The target was the chromosomal replication initiator DnaA C-terminal domain-containing protein from Rhodospirillales.

Target sequence: MSGYEQDRYSSSDGRATVRIGGSTSSAGYAGRAAIVTPERILSVMAEESGISLELLLCARRDRKIARPRQLAMYLMRKLCFELSLAKIGASVGGRDHKTVMHACDLMDYLLTRDRNLQDLQQRVLNRLYGSAQ

Starting nanobody, numbered sequentially along its chain: QVQLVESGGGLVQAGGSLRLSCAASGSIFRIIIMGWYRQAPGKERELVAAITSRGSTKYADSVKGRFTISRDNAKNTVYLQMNSLKPEDTAVYYCNFLLQPSGSRSNVLHHYWGKGTPVTVSS

Every structure and binding effect described here was predicted by computer, and none was measured at the bench.

## Variant 1

With p.Ile32Thr/p.Gln100Arg/p.Leu109Val, predicted affinity decreased sharply. In the starting nanobody, Ile32 in CDR1 rested on target Tyr129, while Gln100 in CDR3 only grazed the target. Leu109, also in CDR3, packed against target Lys78 and Leu125 and hydrogen-bonded through its backbone to Tyr74 and Lys78. The variant had no reliable pose, perhaps because two nonpolar contacts were trimmed at once.

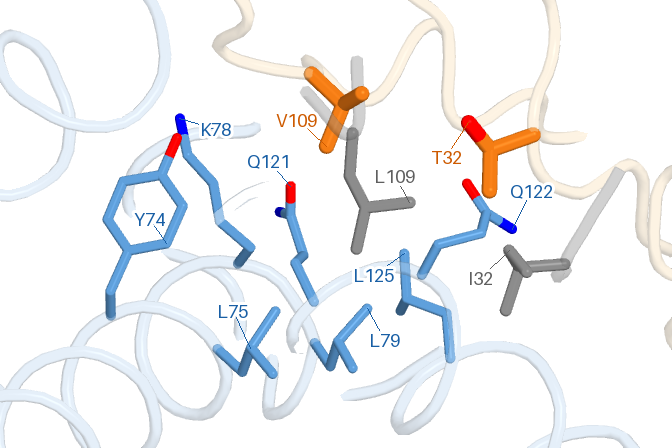
The p.Leu109Val and p.Ile32Thr swaps with target Tyr74, Lys78 and Leu125, showing old side chains in gray, new ones in orange and target residues in blue. Dashes in these pictures mark polar contacts in a single prediction; some don't hold up in repeat predictions, and the text doesn't count them.

## Variant 2

The CDR2 pair p.Ser56Arg/p.Thr57Val left computed binding essentially unchanged. The pose moved, but neither position held a lasting contact before or after, which probably explains the tolerance. The starting design remained the incumbent.

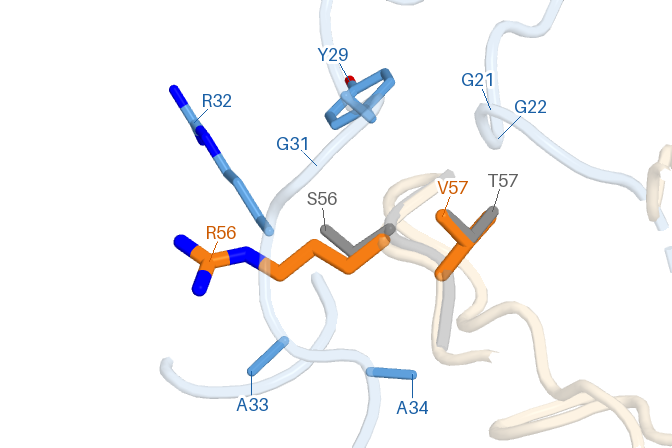
The p.Ser56Arg/p.Thr57Val swaps with target Arg32, Ala33 and Ala34, the old binder overlaid on the new pose.

## Variant 3

Computed binding went down steeply for p.Ile33Pro/p.Arg105Asn/p.Asn107Trp. The binder's Ile33 had lain against target Tyr129, Arg105 had skimmed Gln118, and Asn107 had hydrogen-bonded to Gln118, Gln121 and Gln122. No dependable pose emerged. Proline may have distorted CDR1, or tryptophan may have crowded the target's glutamine patch.

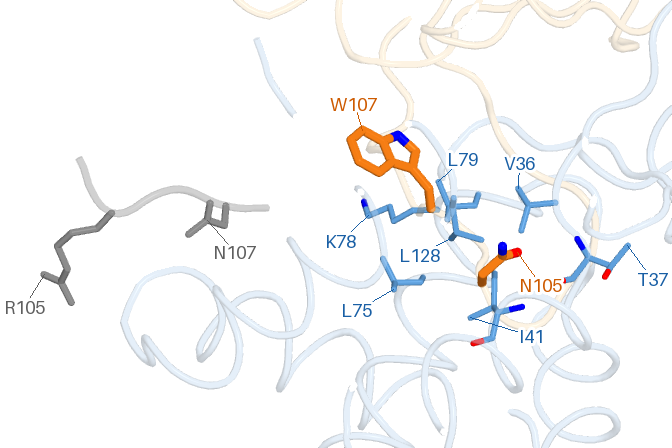
The p.Asn107Trp and p.Arg105Asn swaps, placed on the earlier pose, with target Leu75, Lys78 and Leu79.

## Variant 4

Predicted affinity increased with p.Arg105Thr/p.His110Tyr, and this became the incumbent. Where the long Arg105 had merely brushed target Gln118, the compact threonine settled against target Thr112. Position 110 had no stable contact either way, and the pose shifted, taking binder Leu98 off target Leu79. A shorter residue at 105 may have suited CDR3, although the two swaps were not separated.

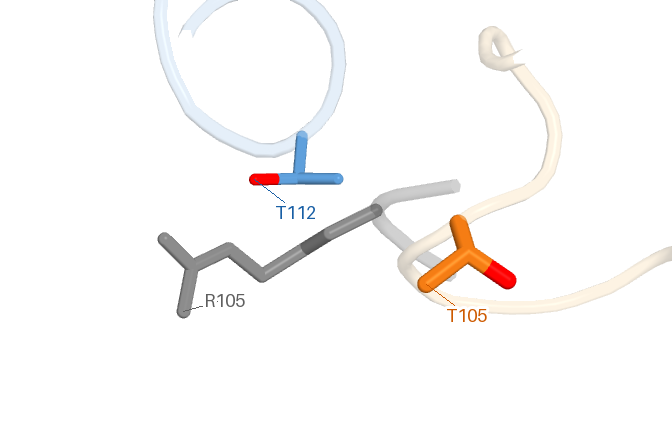
The p.Arg105Thr swap with target Thr112, the old binder overlaid on the new pose.

## Variant 5

Next came p.Lys58Tyr/p.Val108Phe, and predicted affinity decreased. In CDR2, tyrosine touched target Ile35 just as lysine had. In CDR3, phenylalanine extended valine's contact with target Leu111 to Asp108 and Thr112. Binder Arg54 gained a hydrogen bond to the backbone of target Arg127, but binder Leu98 left target Lys78. The larger ring may have nudged the loop out of place.

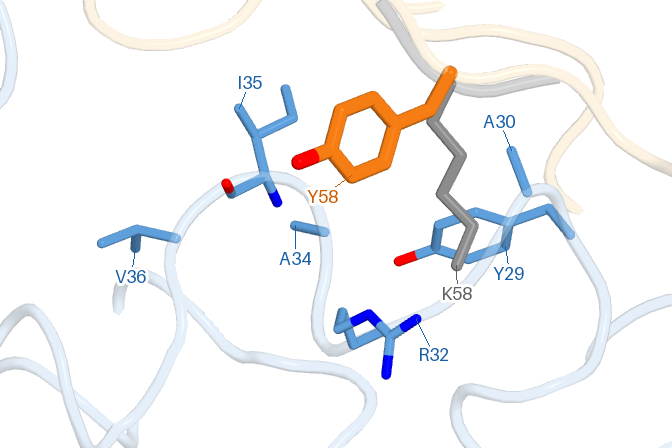
The p.Lys58Tyr swap with target Ala34, Ile35 and Val36, the old binder overlaid on the new pose.

## Variant 6

For p.Thr57Gln/p.Val108Ser, computed binding went down. Position 57 gave up only faint contacts, but the small, polar serine scarcely reached target Leu111, where valine had packed. Binder Asn107 also lost its hydrogen bond to target Gln122. New packing by binder Ile32 and Thr52 apparently did not compensate, suggesting that position 108 favored a modest nonpolar side chain.

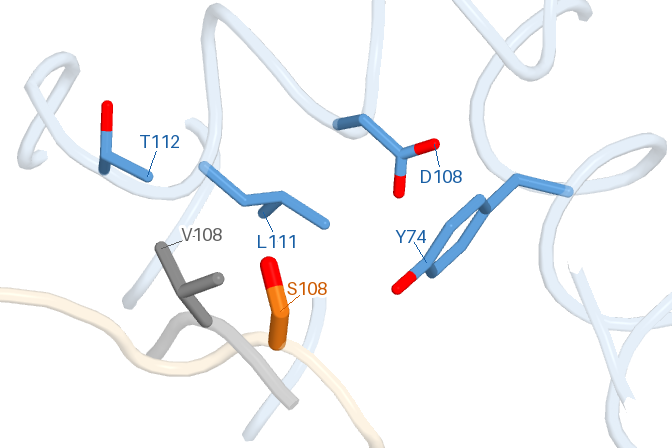
The p.Val108Ser swap with target Tyr74, Asp108, Leu111 and Thr112.

## Variant 7

A large decrease in predicted affinity followed p.Ser104Gly/p.Asn107Gly. The binder's Ser104 had hardly met the target, whereas Asn107 had packed on target Leu111 and Gln118 and hydrogen-bonded to Gln121 and Gln122. The variant found no convincing pose. Two glycines plausibly loosened CDR3 while removing a useful side chain.

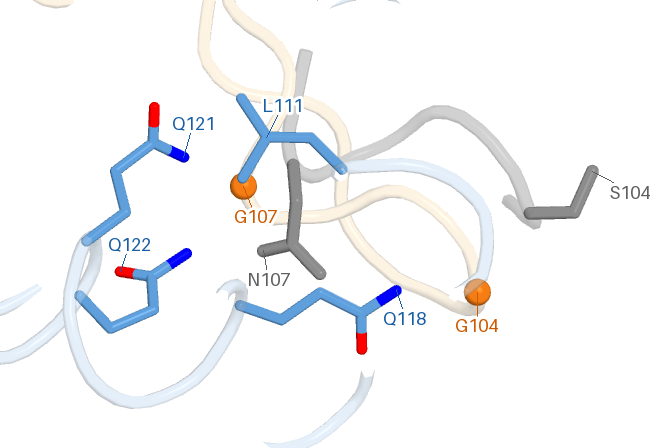
The p.Asn107Gly and p.Ser104Gly swaps, placed on the earlier pose, with target Leu111, Gln118, Gln121 and Gln122.

## Variant 8

With p.Ala50Ser/p.Ser104Gly/p.Tyr112Asn, computed binding went far down. Only Ala50, in CDR2, had made a firm contact, against target Phe81, and a hydroxyl might suit that aromatic surface poorly. No trustworthy pose remained, so effects on CDR3's shape from the other swaps were equally possible.

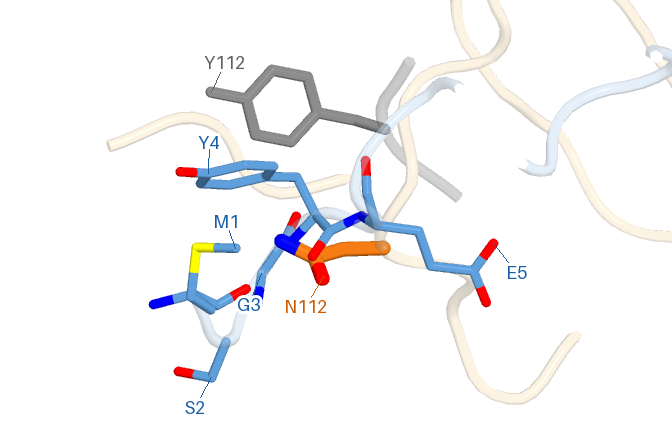
The p.Tyr112Asn swap, placed on the earlier pose, with target Gly3, Tyr4 and Glu5.

## Variant 9

The p.Ile33Leu/p.Arg54Tyr pair decreased predicted affinity greatly. The binder's Ile33 had covered target Leu79 and Phe81, but leucine sat against Tyr129 instead. In CDR2, Arg54 had packed on target Tyr129 and bonded to its backbone, whereas tyrosine held no lasting contact. Binder Ser53 lost its bond to that backbone too, and Arg30 left target Ala132. The hold on the target's C-terminal end seemed to have loosened.

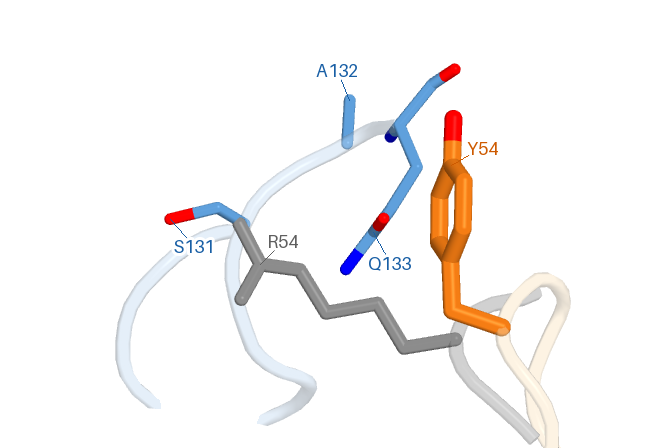
The p.Arg54Tyr swap with target Ser131, Ala132 and Gln133, the old binder overlaid on the new pose.

## Variant 10

Computed binding went down heavily with p.Arg54Tyr/p.Leu109Ile. The swaps replaced the binder's arginine on target Tyr129 and its leucine on target Lys78, and no pose could be assigned with confidence. Isoleucine branches closer to the backbone than leucine, which might have disturbed the backbone bonds at 109, but Tyr54 was also a suspect.

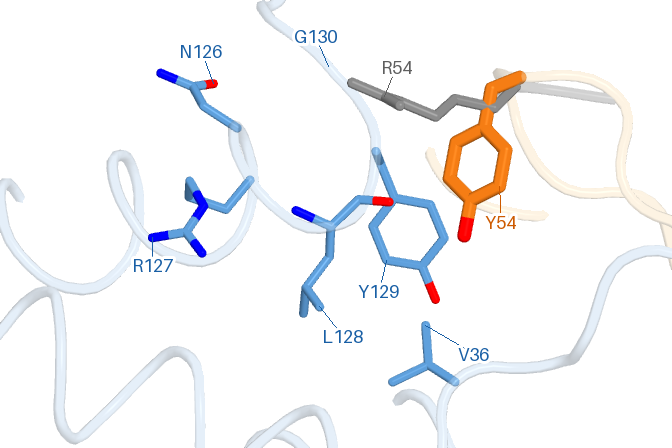
The p.Arg54Tyr swap, placed on the earlier pose, with target Leu128, Tyr129 and Gly130.

## Variant 11

Under p.Ser53Gly/p.Asn107Leu, predicted affinity decreased. Glycine dropped the hydrogen bond from binder position 53 to the backbone of target Tyr129. Leucine kept the backbone bond to target Gln121 and packed on Gln118 and Gln122, but could not hydrogen-bond to Gln122 as asparagine had. Binder Ile33 and Ala50 also left target Phe81, and fresh packing elsewhere apparently fell short of these losses.

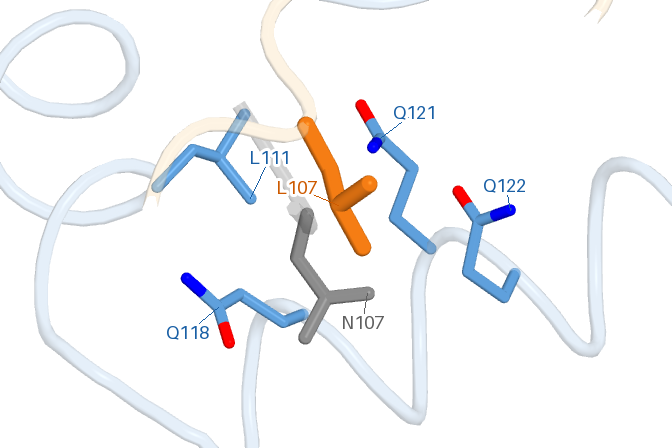
The p.Asn107Leu swap with target Leu111, Gln118, Gln121 and Gln122.

## Variant 12

Predicted affinity decreased drastically for p.Thr57Asp/p.Leu109Glu, and no credible pose survived. The binder's Thr57 had only grazed target Arg32 and Ile35, while Leu109 had packed on Lys78. A glutamate beside a lysine might look attractive, but the site probably needed nonpolar contact with the lysine's hydrocarbon stem.

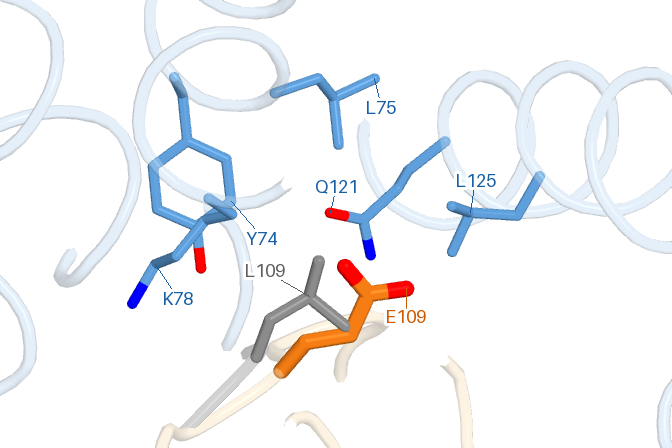
The p.Leu109Glu swap, placed on the earlier pose, with target Tyr74, Lys78 and Leu125.

## Variant 13

With p.Leu109Trp/p.Tyr112Met, computed binding went down by a wide margin, leaving the pose unresolved. The binder's Tyr112 had held no regular contact, so tryptophan crowding target Tyr74 and Lys78 was the likelier cause. Smaller, differently branched, charged and larger replacements for Leu109 had now all fared badly, though always alongside other swaps.

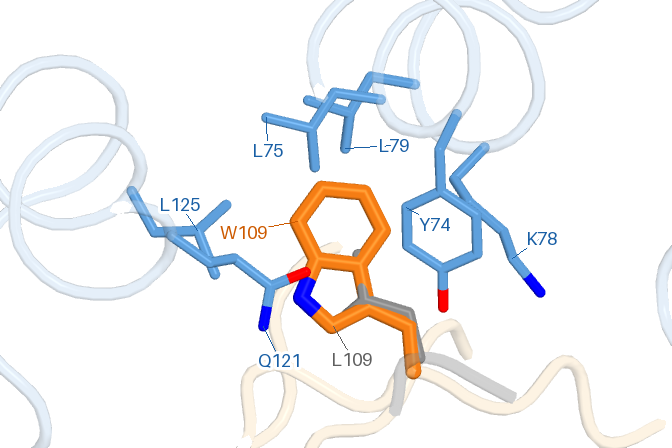
The p.Leu109Trp swap, placed on the earlier pose, with target Tyr74, Lys78 and Leu125.

## Variant 14

Computed binding went up with p.Phe29Tyr/p.Arg54Val, which became the incumbent. In CDR1, tyrosine preserved phenylalanine's contact with target Ala132. In CDR2, valine still packed on target Tyr129, although binder positions 53 and 54 both lost their bonds to its backbone. Those bonds were evidently dispensable, and compact nonpolar packing may have served better, but neither swap was tested alone.

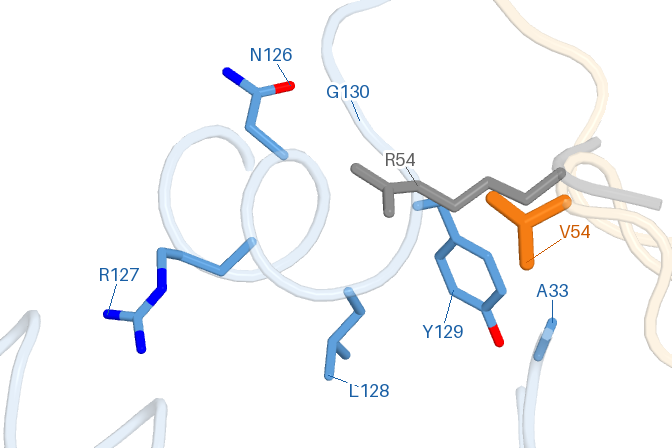
The p.Arg54Val swap with target Ala33, Tyr129 and Gly130.

## Variant 15

The combination p.Tyr29Phe/p.His111Phe brought a steep decrease in predicted affinity and no secure pose. In the incumbent, Tyr29 touched target Ala132, while His111 in CDR3 hydrogen-bonded to target Asp7 and paired backbones with Glu5. Since Phe29 had been tolerated earlier, suspicion fell on position 111, where phenylalanine lacked histidine's hydrogen-bonding ring nitrogens.

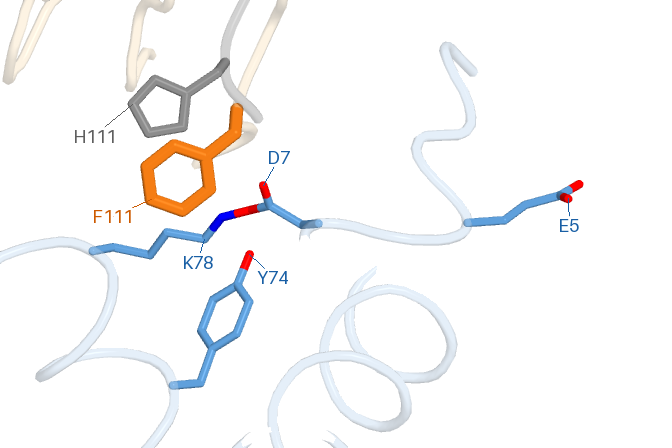
The p.His111Phe swap with target Glu5, Asp7, Tyr74 and Lys78.

## Variant 16

For p.Lys58Tyr/p.Thr105Gly, predicted affinity increased, and both swaps were carried forward. Tyrosine surrendered the binder's salt bridge to target Glu82 but kept the packing on Phe81, and framework Leu47 gained contact with Glu82. Position 105 had no steady contact before or after. The same tyrosine had faced target Ile35 in variant 5, so its value may have depended on the pose or the accompanying swap.

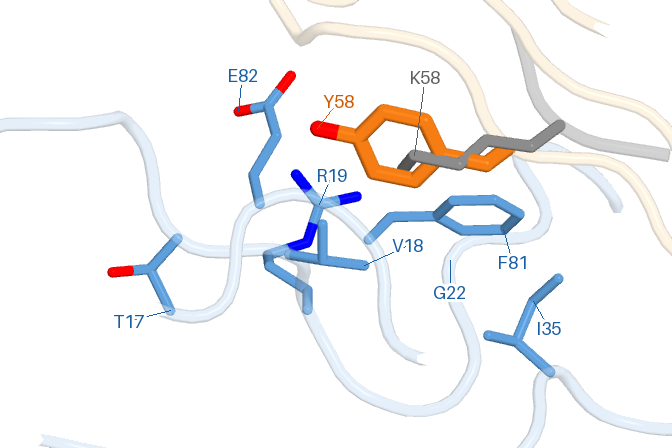
The p.Lys58Tyr swap with target Ile35, Phe81 and Glu82.

## Variant 17

With p.Ser56Ala/p.Ser106Ala/p.Asn107His, computed binding went up, giving a new incumbent. Ala56 traded serine's bond to the backbone of target Ala33 for packing across Ala33, Ala34 and Ile35, a nonpolar stretch suited to a methyl group. Ala106 made only light contacts. Binder Asn107 had by now drifted to the fringe of the interface, and histidine restored the backbone bond to target Gln121. Any of these might have contributed.

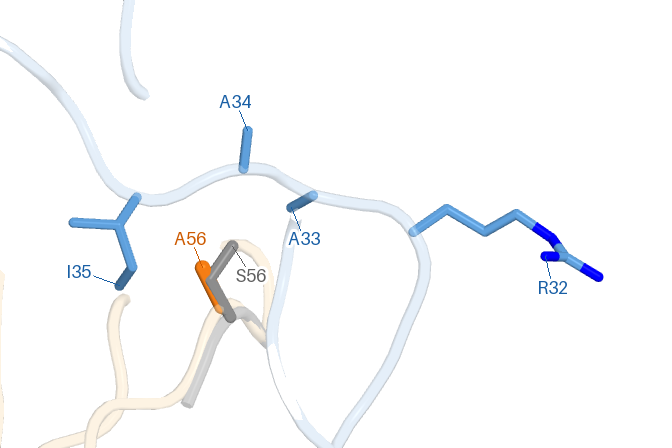
The p.Ser56Ala swap with target Ala33, Ala34 and Ile35.

## Variant 18

Predicted affinity decreased sharply with p.Ile32Glu/p.Tyr58Phe. Glutamate scarcely touched target Tyr129, where isoleucine had packed. Phenylalanine lacked the hydroxyl for tyrosine's hydrogen bond to target Glu82, and moved from Phe81 and Glu82 to Ile35. Binder His107 and His111 gained contacts, but Tyr29 and Arg30 both left target Ala132. Weakening two footholds together probably let the pose slip.

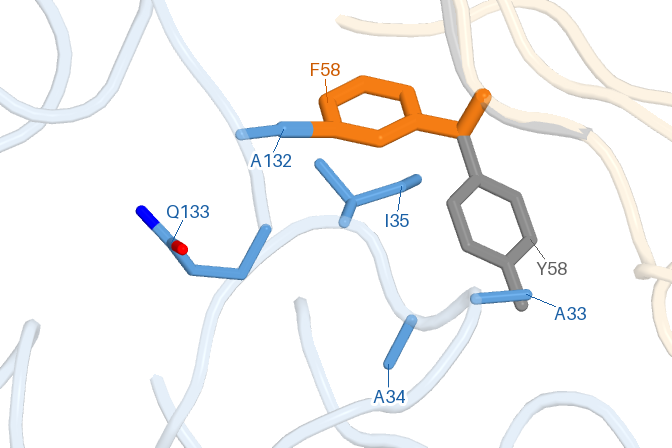
The p.Tyr58Phe swap with target Ala33, Ala34 and Ile35, the old binder overlaid on the new pose.

## What the predictions favored

Variant 17 was the best design overall, with a confidently modelled interface and predicted affinity far above the start. It carried p.Phe29Tyr/p.Arg54Val/p.Ser56Ala/p.Lys58Tyr/p.Arg105Gly/p.Ser106Ala/p.Asn107His/p.His110Tyr.

Final sequence: QVQLVESGGGLVQAGGSLRLSCAASGSIYRIIIMGWYRQAPGKERELVAAITSVGATYYADSVKGRFTISRDNAKNTVYLQMNSLKPEDTAVYYCNFLLQPSGSGAHVLYHYWGKGTPVTVSS

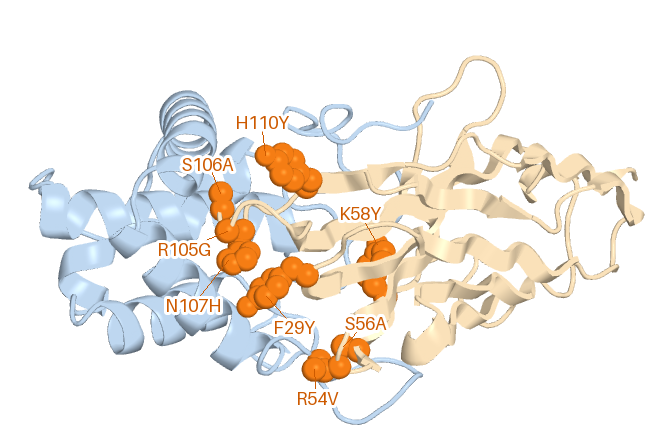
The final complex, with the target pale blue, the binder pale orange and side chains differing from the start as orange spheres.

The predictions favored nonpolar cover for two aromatic target residues: binder Ile32, Thr52 and Val54 on Tyr129, and binder Ile33, Leu47, Ala50 and Tyr58 on Phe81. Tyr58 also offered a hydroxyl to target Glu82, while the small binder Ala56 fitted target Ala33 through Ile35. Binder Tyr29 and Arg30 held the target's C-terminal end.

In CDR3, they favored leucine at 109 against target Lys78 and Leu125, valine at 108 against target Leu111, and a short residue at 105. Binder Gln100 and the backbone of His107 supplied hydrogen bonds to the target's glutamine patch. Histidine at 111 appeared worth keeping, although it had no firm contact in the final model.

With the caution that swaps always came in groups, the predictions argued against polar residues at binder position 32, tyrosine at 54, phenylalanine or serine at 108, and every replacement tried for Leu109. Close, well-sized nonpolar packing generally fared better than added bulk or charge.